Designing a minibinder for an SgcJ/EcaC family oxidoreductase

The target is an SgcJ/EcaC family oxidoreductase from Pseudomonadota.

Target sequence: MGRSEDNVSESARKGVEVLVARLLEASRQHDAAACAALFTENGVILSPYGTEARGRSAIESTHREWFEEGETNKRMELLEVGASGDVGYCILAYAGDYLQPDGSYSTESGKSVSVLKRQSSGEWKIHVSSLNSDKPPLA

Starting binder sequence: GITLAELEEEMRELVEEELPELLREPGLSAREIRSRTVSAVAAALARRHPQFDEEVLRAYIRRFRRRNGLNNP

The predicted pose of the binder on its target:
């Protein structure tokens, strides 16, 4: 439940929750096309590792490459939502597990901040997603 | 057995061996260069260490390169 700083309508919050649930399901299925469909046509992914992707085709390819890294057990938690009219944002905590050559698993986690746009259908889509790893980059 | 740290050092060395040759090939996109580098390094590591599954190595190399800023075309 939000506090005094949560100015999003219940309708907008529920729409963003549906968007996040769809993204999580598509990610767990390694369905890059389904992930990309949740972005606006001219959407953008920004990443500190040089995985900037502009447009749905590039976003789909980027998700495909991420899935080829072997992510399993994807988790997402919606930390914050805000919206005014047809523009919104959300902050997600994400995590996933990766099988290593020695048979152990490692967990990678981070946060994303996303700019969201409500479509004429009433559906929310991701216009910009910026990712931050919880681990600092290696020097 | 080889440790993950030792495996990562071999990965770094192999990327340095394979990447310059691919960068000299005309017409390759950044994504194609990354894919061929990963494939070549995974194959070499699987030959050196047959106890490892090549597909697991490929996924691990992709993640290792991204996390360490080694995805330079």
């Amino acid at each position: 439940m939000g506090r005094s700083e949560d100015n999003v309508s219940e309708s907008a919050r529920k729409g963003v929750e549906v968007l996040v649930a769809r993204l999580l399901e598509a990610s767990r299925q390694h369905d890059a096309a389904a992930c990309a469909a949740l972005f606006t046509e001219n959407g953008v992914i920004l990443s500190p590792y040089g995985t900037e992707a502009r447009g749905r085709s590039a976003i789909e390819s980027t998700h495909r490459e991420w899935f080829e890294e072997g992510e399993t057990n994807k988790r997402m938690e919606l930390l914050e939502v805000g919206a005014s009219g047809d523009v919104g944002y959300c902050i997600l905590a994400y995590a996933g597990d990766y099988l290593q050559p020695d048979g152990s698993y490692s967990t990678e986690s981070g946060k994303s901040v996303s700019v969201l746009k409500r479509q004429s259908s009433g559906e929310w889509k991701i216009h910009v997603s910026s990712l931050n790893s919880d681990k600092p980059p290696l020097a | 057995g080889i440790t993950l740290a030792e495996l990562e050092e071999e990965m770094r060395e192999l990327v340095e061996e394979e990447l310059p040759e691919l960068l000299r090939e005309p017409g390759l996109s950044a994504r194609e260069i990354r894919s061929r580098t990963v494939s070549a390094v995974a194959a070499a590591l699987a030959r050196r260490h047959p106890q490892f599954d090549e597909e697991v190595l490929r996924a691990y190399i992709r993640r290792f390169r991204r996390r360490n800023g080694l995805n330079n075309p």

All structures and outcomes here are computed by a prediction model rather than measured, so real binding may differ.

What does R65M, in the binder's third helix, do to the starting design? The variant outperforms it in silico and becomes the parent. Neither arginine nor methionine touches the target steadily from this position, so any explanation is indirect. Next door, binder R66 gains a salt bridge to target E108, while binder R62 trades its salt bridge with target E68 for a hydrogen bond to that residue's backbone.

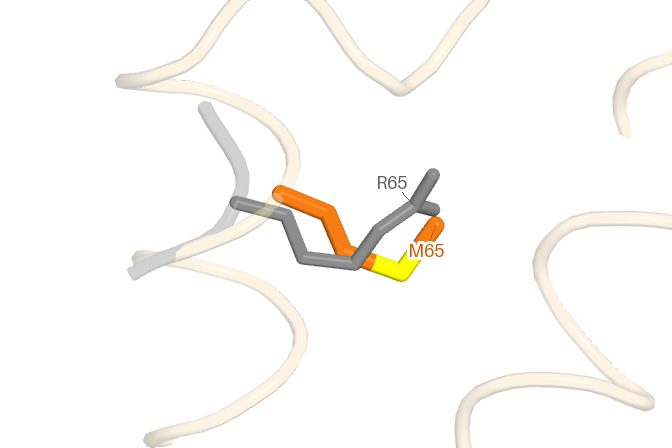
R65M, with no target residue near enough to draw; close-ups show old side chains in gray, new ones in orange and target residues in blue. Here and below, any dashes link polar atoms that lie close in one sampled model; the discussion ignores those that don't recur across predictions.

How does the parent respond to R31G in the second helix together with V56N in the third? The modelled interaction gets weaker, and neither is kept. Glycine gives up the arginine's salt bridge to target E65. Asparagine still lies against target L99 and P101, but brings a polar amide to nonpolar side chains. Either substitution could be responsible.

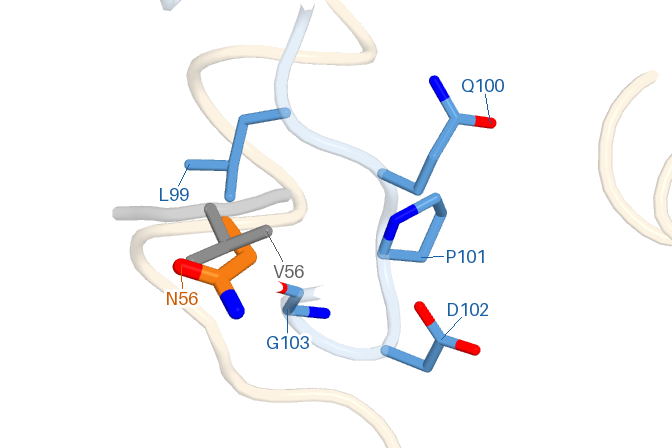
V56N beside target residues L99 through G103.

What if R31F is paired with R62W, in the third helix? This variant is a better predicted binder and takes over as parent. F31 rests against target E65 in place of the salt bridge, and W62 spreads across target E65, E68 and E69, where arginine reached only E68. Glutamates have nonpolar stems beneath their charged tips, and broad rings may cover these well, though the credit cannot be divided between the two.

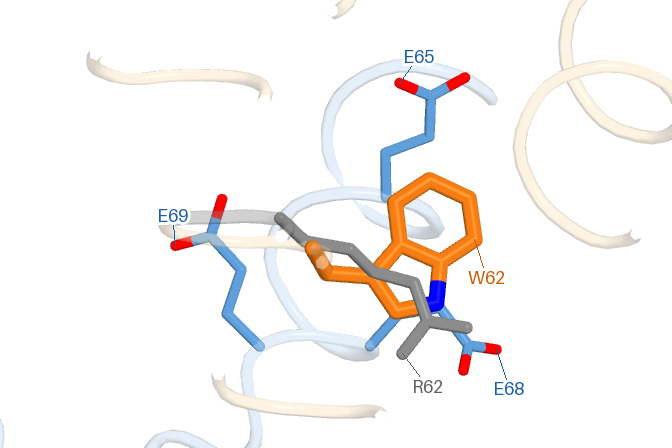
R62W with target E65, E68 and E69.

What follows from R34H, in the second helix? It is expected to enhance affinity and is carried forward. The arginine's salt bridge to target E65 becomes a hydrogen bond from histidine, and binder R66 recovers a salt bridge to target E108 that it lost in the previous variant. A polar partner for E65 apparently need not be fully charged.

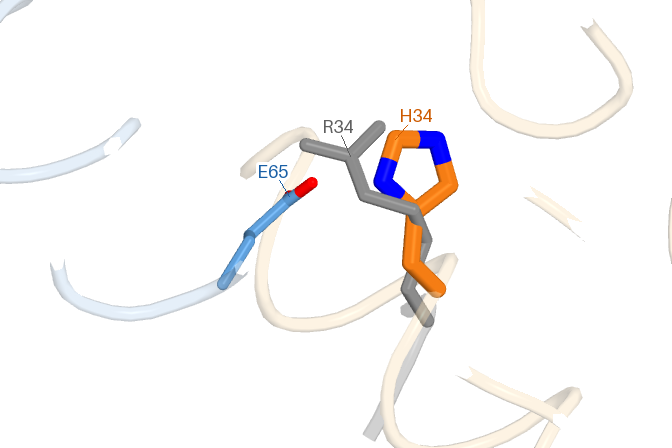
R34H next to target E65.

Does A59S, in the third helix, change the picture? Predicted binding stays about the same, so alanine remains. Serine keeps the contact with target E69 and adds a hydrogen bond to the backbone of target E68. That bond may only repay the cost of taking the hydroxyl out of water.

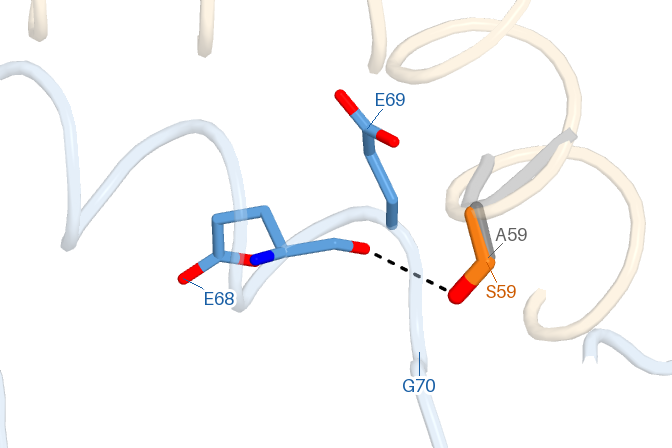
A59S near target E68, E69 and G70.

What comes of combining L4H, in the first helix, with W62Y? The variant underperforms badly in silico and is dropped. Leucine lay along target Q100, P101 and D102, whereas histidine only grazes Q100. Tyrosine holds on to target E68 and E69 but lacks tryptophan's contact with E65. Two separate patches lose coverage at once, and either or both could account for the large decline.

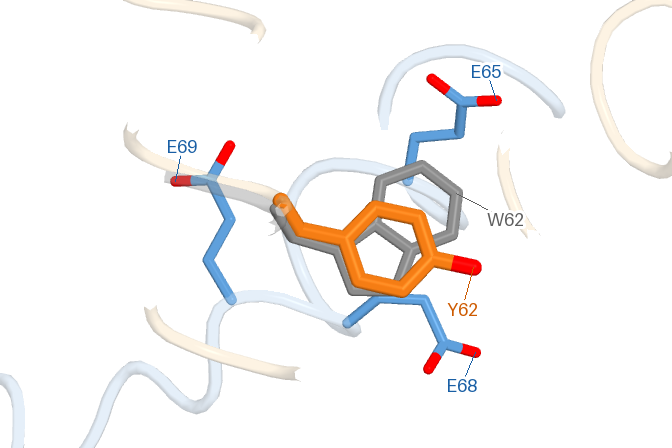
W62Y alongside target E65, E68 and E69.

How do V56F and N68D, both in the third helix, compare with the parent? They make a poorer predicted binder, and the parent stands. Phenylalanine extends from target L99 to Q100 and P101, but binder L57 and Y60 lose their contacts with P101 and Q100 respectively, as though the ring crowds them out. Aspartate also loses the asparagine's faint touch on target L138, so bulk may not be the only cause.

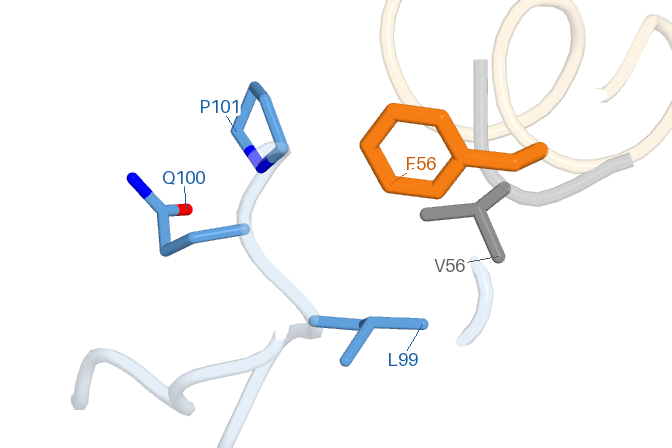
V56F with target L99, Q100 and P101.

What happens with F31M plus L57F, in the third helix? The modelled interaction gets far weaker, and both are rejected. In the parent, F31 covers target R64, E65 and E68, and L57 sits against target P101. The variant cannot be placed on the target with confidence, so there are no reliable new contacts to explain the result.

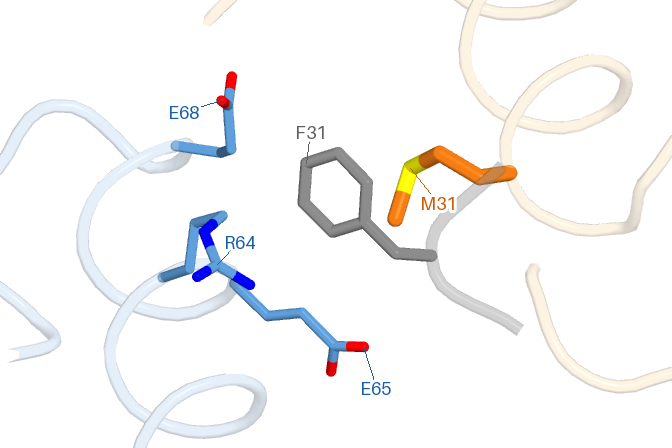
F31M with target R64, E65 and E68.

And F31D on its own? It is expected to reduce affinity, so phenylalanine stays. The ring's contacts with target R64, E65 and E68 disappear, and the short aspartate puts a negative charge close to E65. Repulsion with nothing to offset the lost packing is a likely explanation.

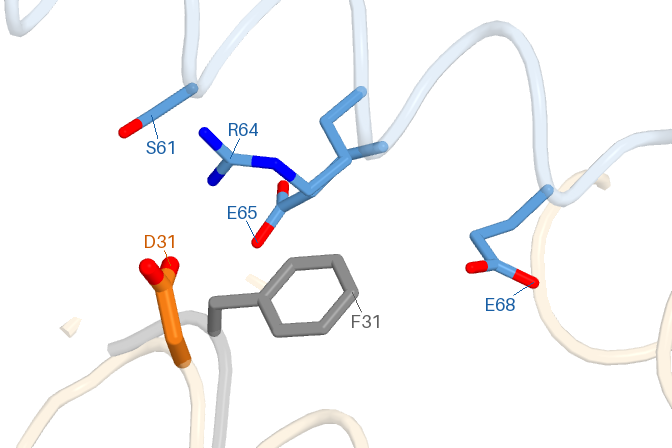
F31D among target S61, R64, E65 and E68.

Where do R63H and N68W, in the third helix, leave the design? It underperforms the parent in silico, and neither is adopted. Histidine still lies against target E69, Y98 and E108 and hydrogen-bonds to the glutamates, but the arginine's salt bridge to E108 is gone, as is the one from binder R66. Tryptophan makes fuller contact with target L138. Lost charge pairing may outweigh that gain, although the tryptophan could itself be unfavorable.

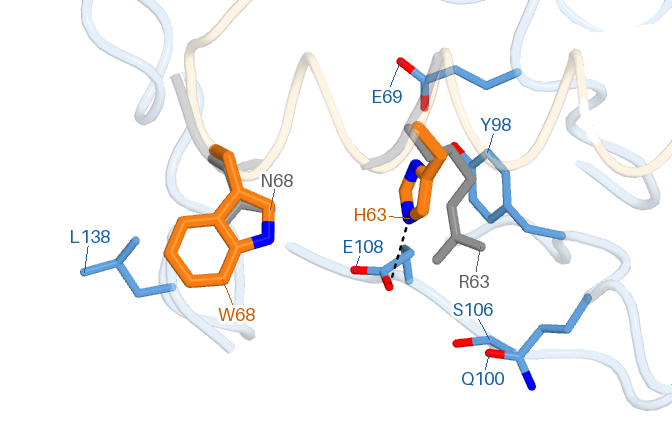
R63H and N68W with target E69, Y98, Q100, S106, E108 and L138.

What is the effect of Y60H, in the third helix? The variant performs about as well as the parent in silico, and tyrosine is retained. The smaller ring lets go of target Q100 but stays on P101, which binder V56 now also touches. This suggests that covering the proline matters more here than reaching the glutamine.

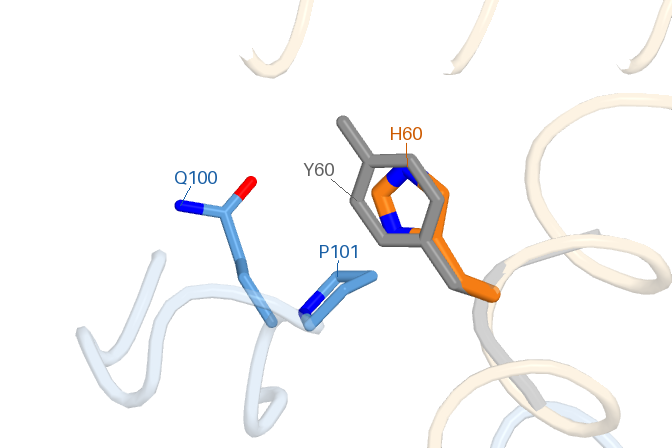
Y60H beside target Q100 and P101.

How does the third helix take A59P? Expected affinity is essentially unchanged, and the parent is kept. Proline meets target E69 just as alanine does, though binder L57 slips off target P101 and binder R66 loses its salt bridge to target E108. Proline often disrupts helices, yet position 59 seems to accept any of the compact side chains tried.

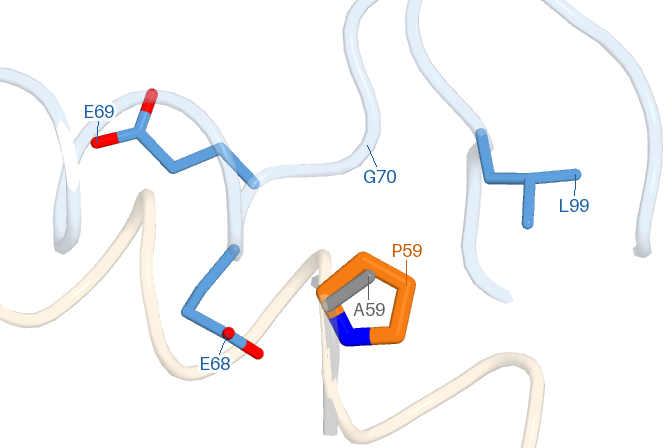
A59P near target E68, E69, G70 and L99.

What about N68G alone? The result is a poorer predicted binder, so asparagine stays. The original side chain only brushes target L138, glycine makes no lasting contact, and binder N71 loses a hydrogen bond to target E65. These small changes do not clearly explain the decline; glycine's flexibility may loosen the end of the helix.

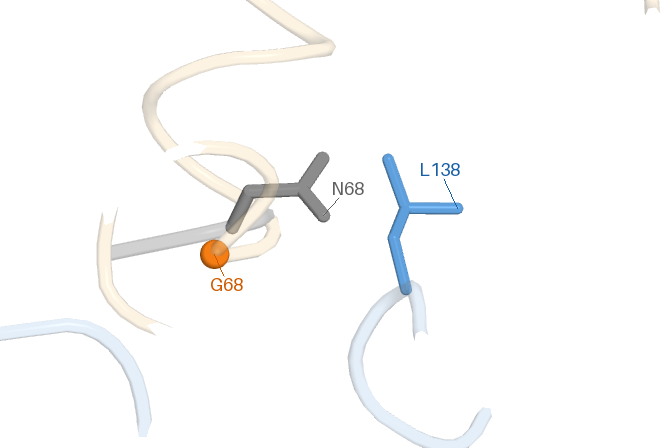
N68G with target L138.

How does F31E fare? The modelled interaction is about as strong as before, and phenylalanine remains in the parent. Glutamate hydrogen-bonds to target S61, forms a salt bridge with target R64 and still rests against E65. It carries the same charge as aspartate, but its extra methylene group probably lets it reach polar partners that compensate for the missing ring.

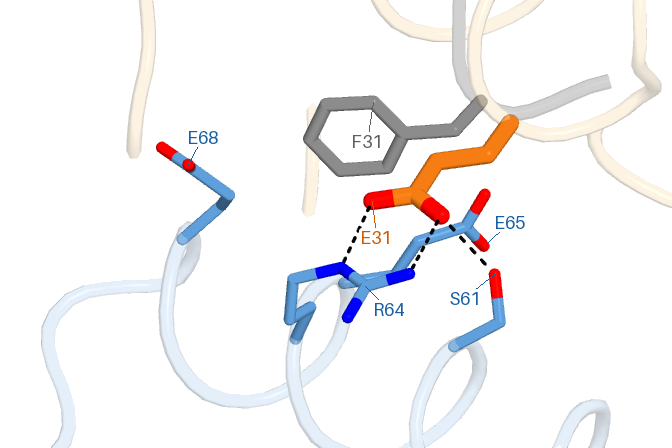
F31E among target S61, R64, E65 and E68.

What results from H34K together with R67L, in the third helix? The pair is expected to enhance affinity, and this variant becomes the parent. Lysine lies against target E65 and turns the histidine's hydrogen bond into a salt bridge. Leucine gives up the arginine's salt bridge to target E108 and settles against target Y49, while binder R63 and R66 still pair with E108. Both new contacts make chemical sense, but neither substitution is tested alone.

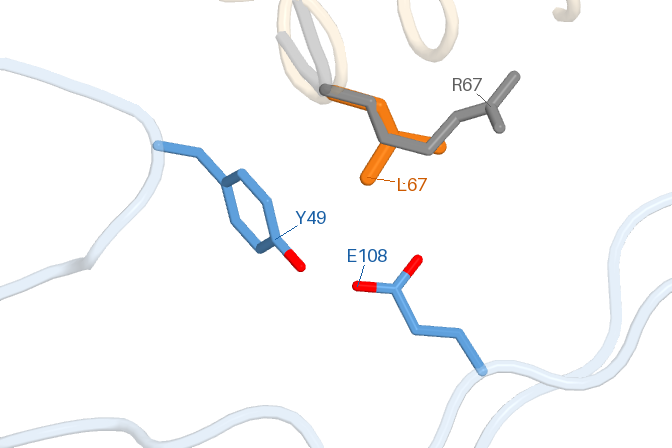
R67L with target Y49 and E108.

What if W62R and L67R restore the starting arginines? The variant is a much poorer predicted binder and is discarded. R62 forms a salt bridge with target E68 but leaves E65 and E69, and binder F31 loses its hold on target R64, E65 and E68. R67 abandons target Y49 for a salt bridge to E108 and a backbone hydrogen bond with L138. The new charge pairs seem a poor trade for the packing, and the tryptophan may help to position F31.

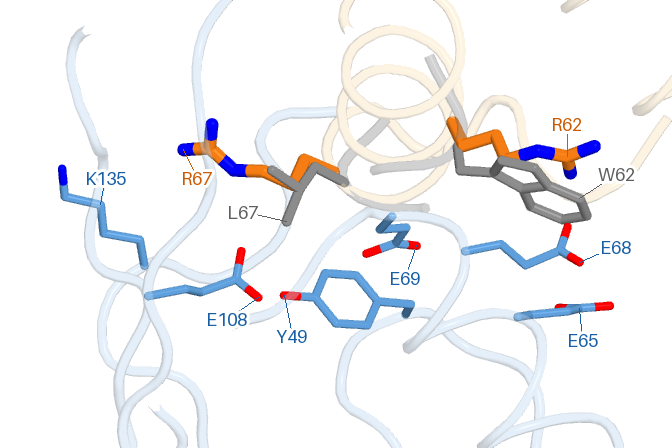
W62R and L67R with target Y49, E65, E68, E69, E108 and K135.

How does V56P do alongside N72Q, in the binder's tail? The modelled interaction weakens, and the parent is unchanged. Proline keeps target L99 and adds P101, but binder L4 comes away from target Q100 and D102, and binder R63 loses its hydrogen bond to target S106. Glutamine scarcely reaches target T51, to which asparagine was hydrogen-bonded. A shifted helix, the lost tail contact or both may be responsible.

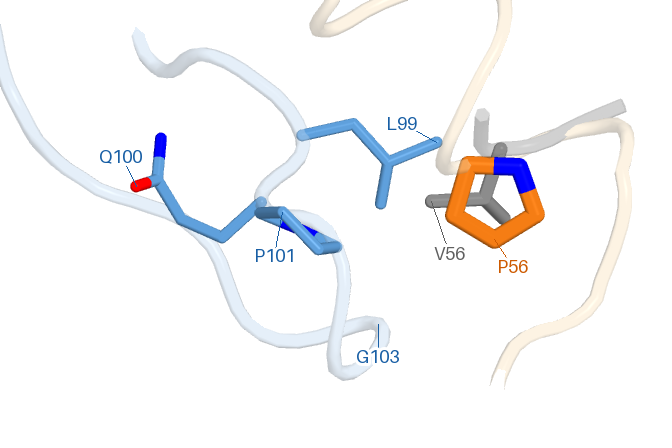
V56P near target L99, Q100, P101 and G103.

The best design overall carries R31F, R34K, R62W, R65M and R67L. It is a far better predicted binder than the starting design, and its interface is modelled with confidence.

Final binder sequence: GITLAELEEEMRELVEEELPELLREPGLSAFEIKSRTVSAVAAALARRHPQFDEEVLRAYIWRFMRLNGLNNP

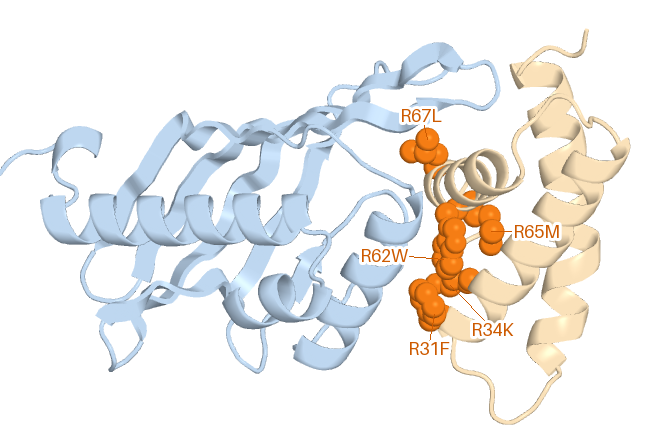
The final complex, with the target in pale blue, the binder in pale orange and side chains that differ from the start as orange spheres.

On the target's helical patch of R64, E65, E68 and E69, the predictions favor broad aromatic cover from binder F31 and W62, with a polar partner for E65 at position 34, lysine in the best design. Glutamate is a comparable option at 31, and alanine, serine or proline serves at 59. Nearby, the favored design keeps binder R63 and R66 paired with target E108 and sets L67 against target Y49. Methionine is preferred to arginine at binder position 65 despite making no steady contact.

Around target L99 to D102, the predictions favor retaining the mostly nonpolar cluster of binder L4, L7, F52, V56, L57 and Y60, with histidine tolerated at 60. They argue against aspartate at binder position 31 and glycine at 68. Replacing binder L4, V56, L57, W62, R63 or N72 also looks risky, though those losses all come from paired substitutions. Acidic as this site is, the modelled interface does best when selected salt bridges are combined with close packing.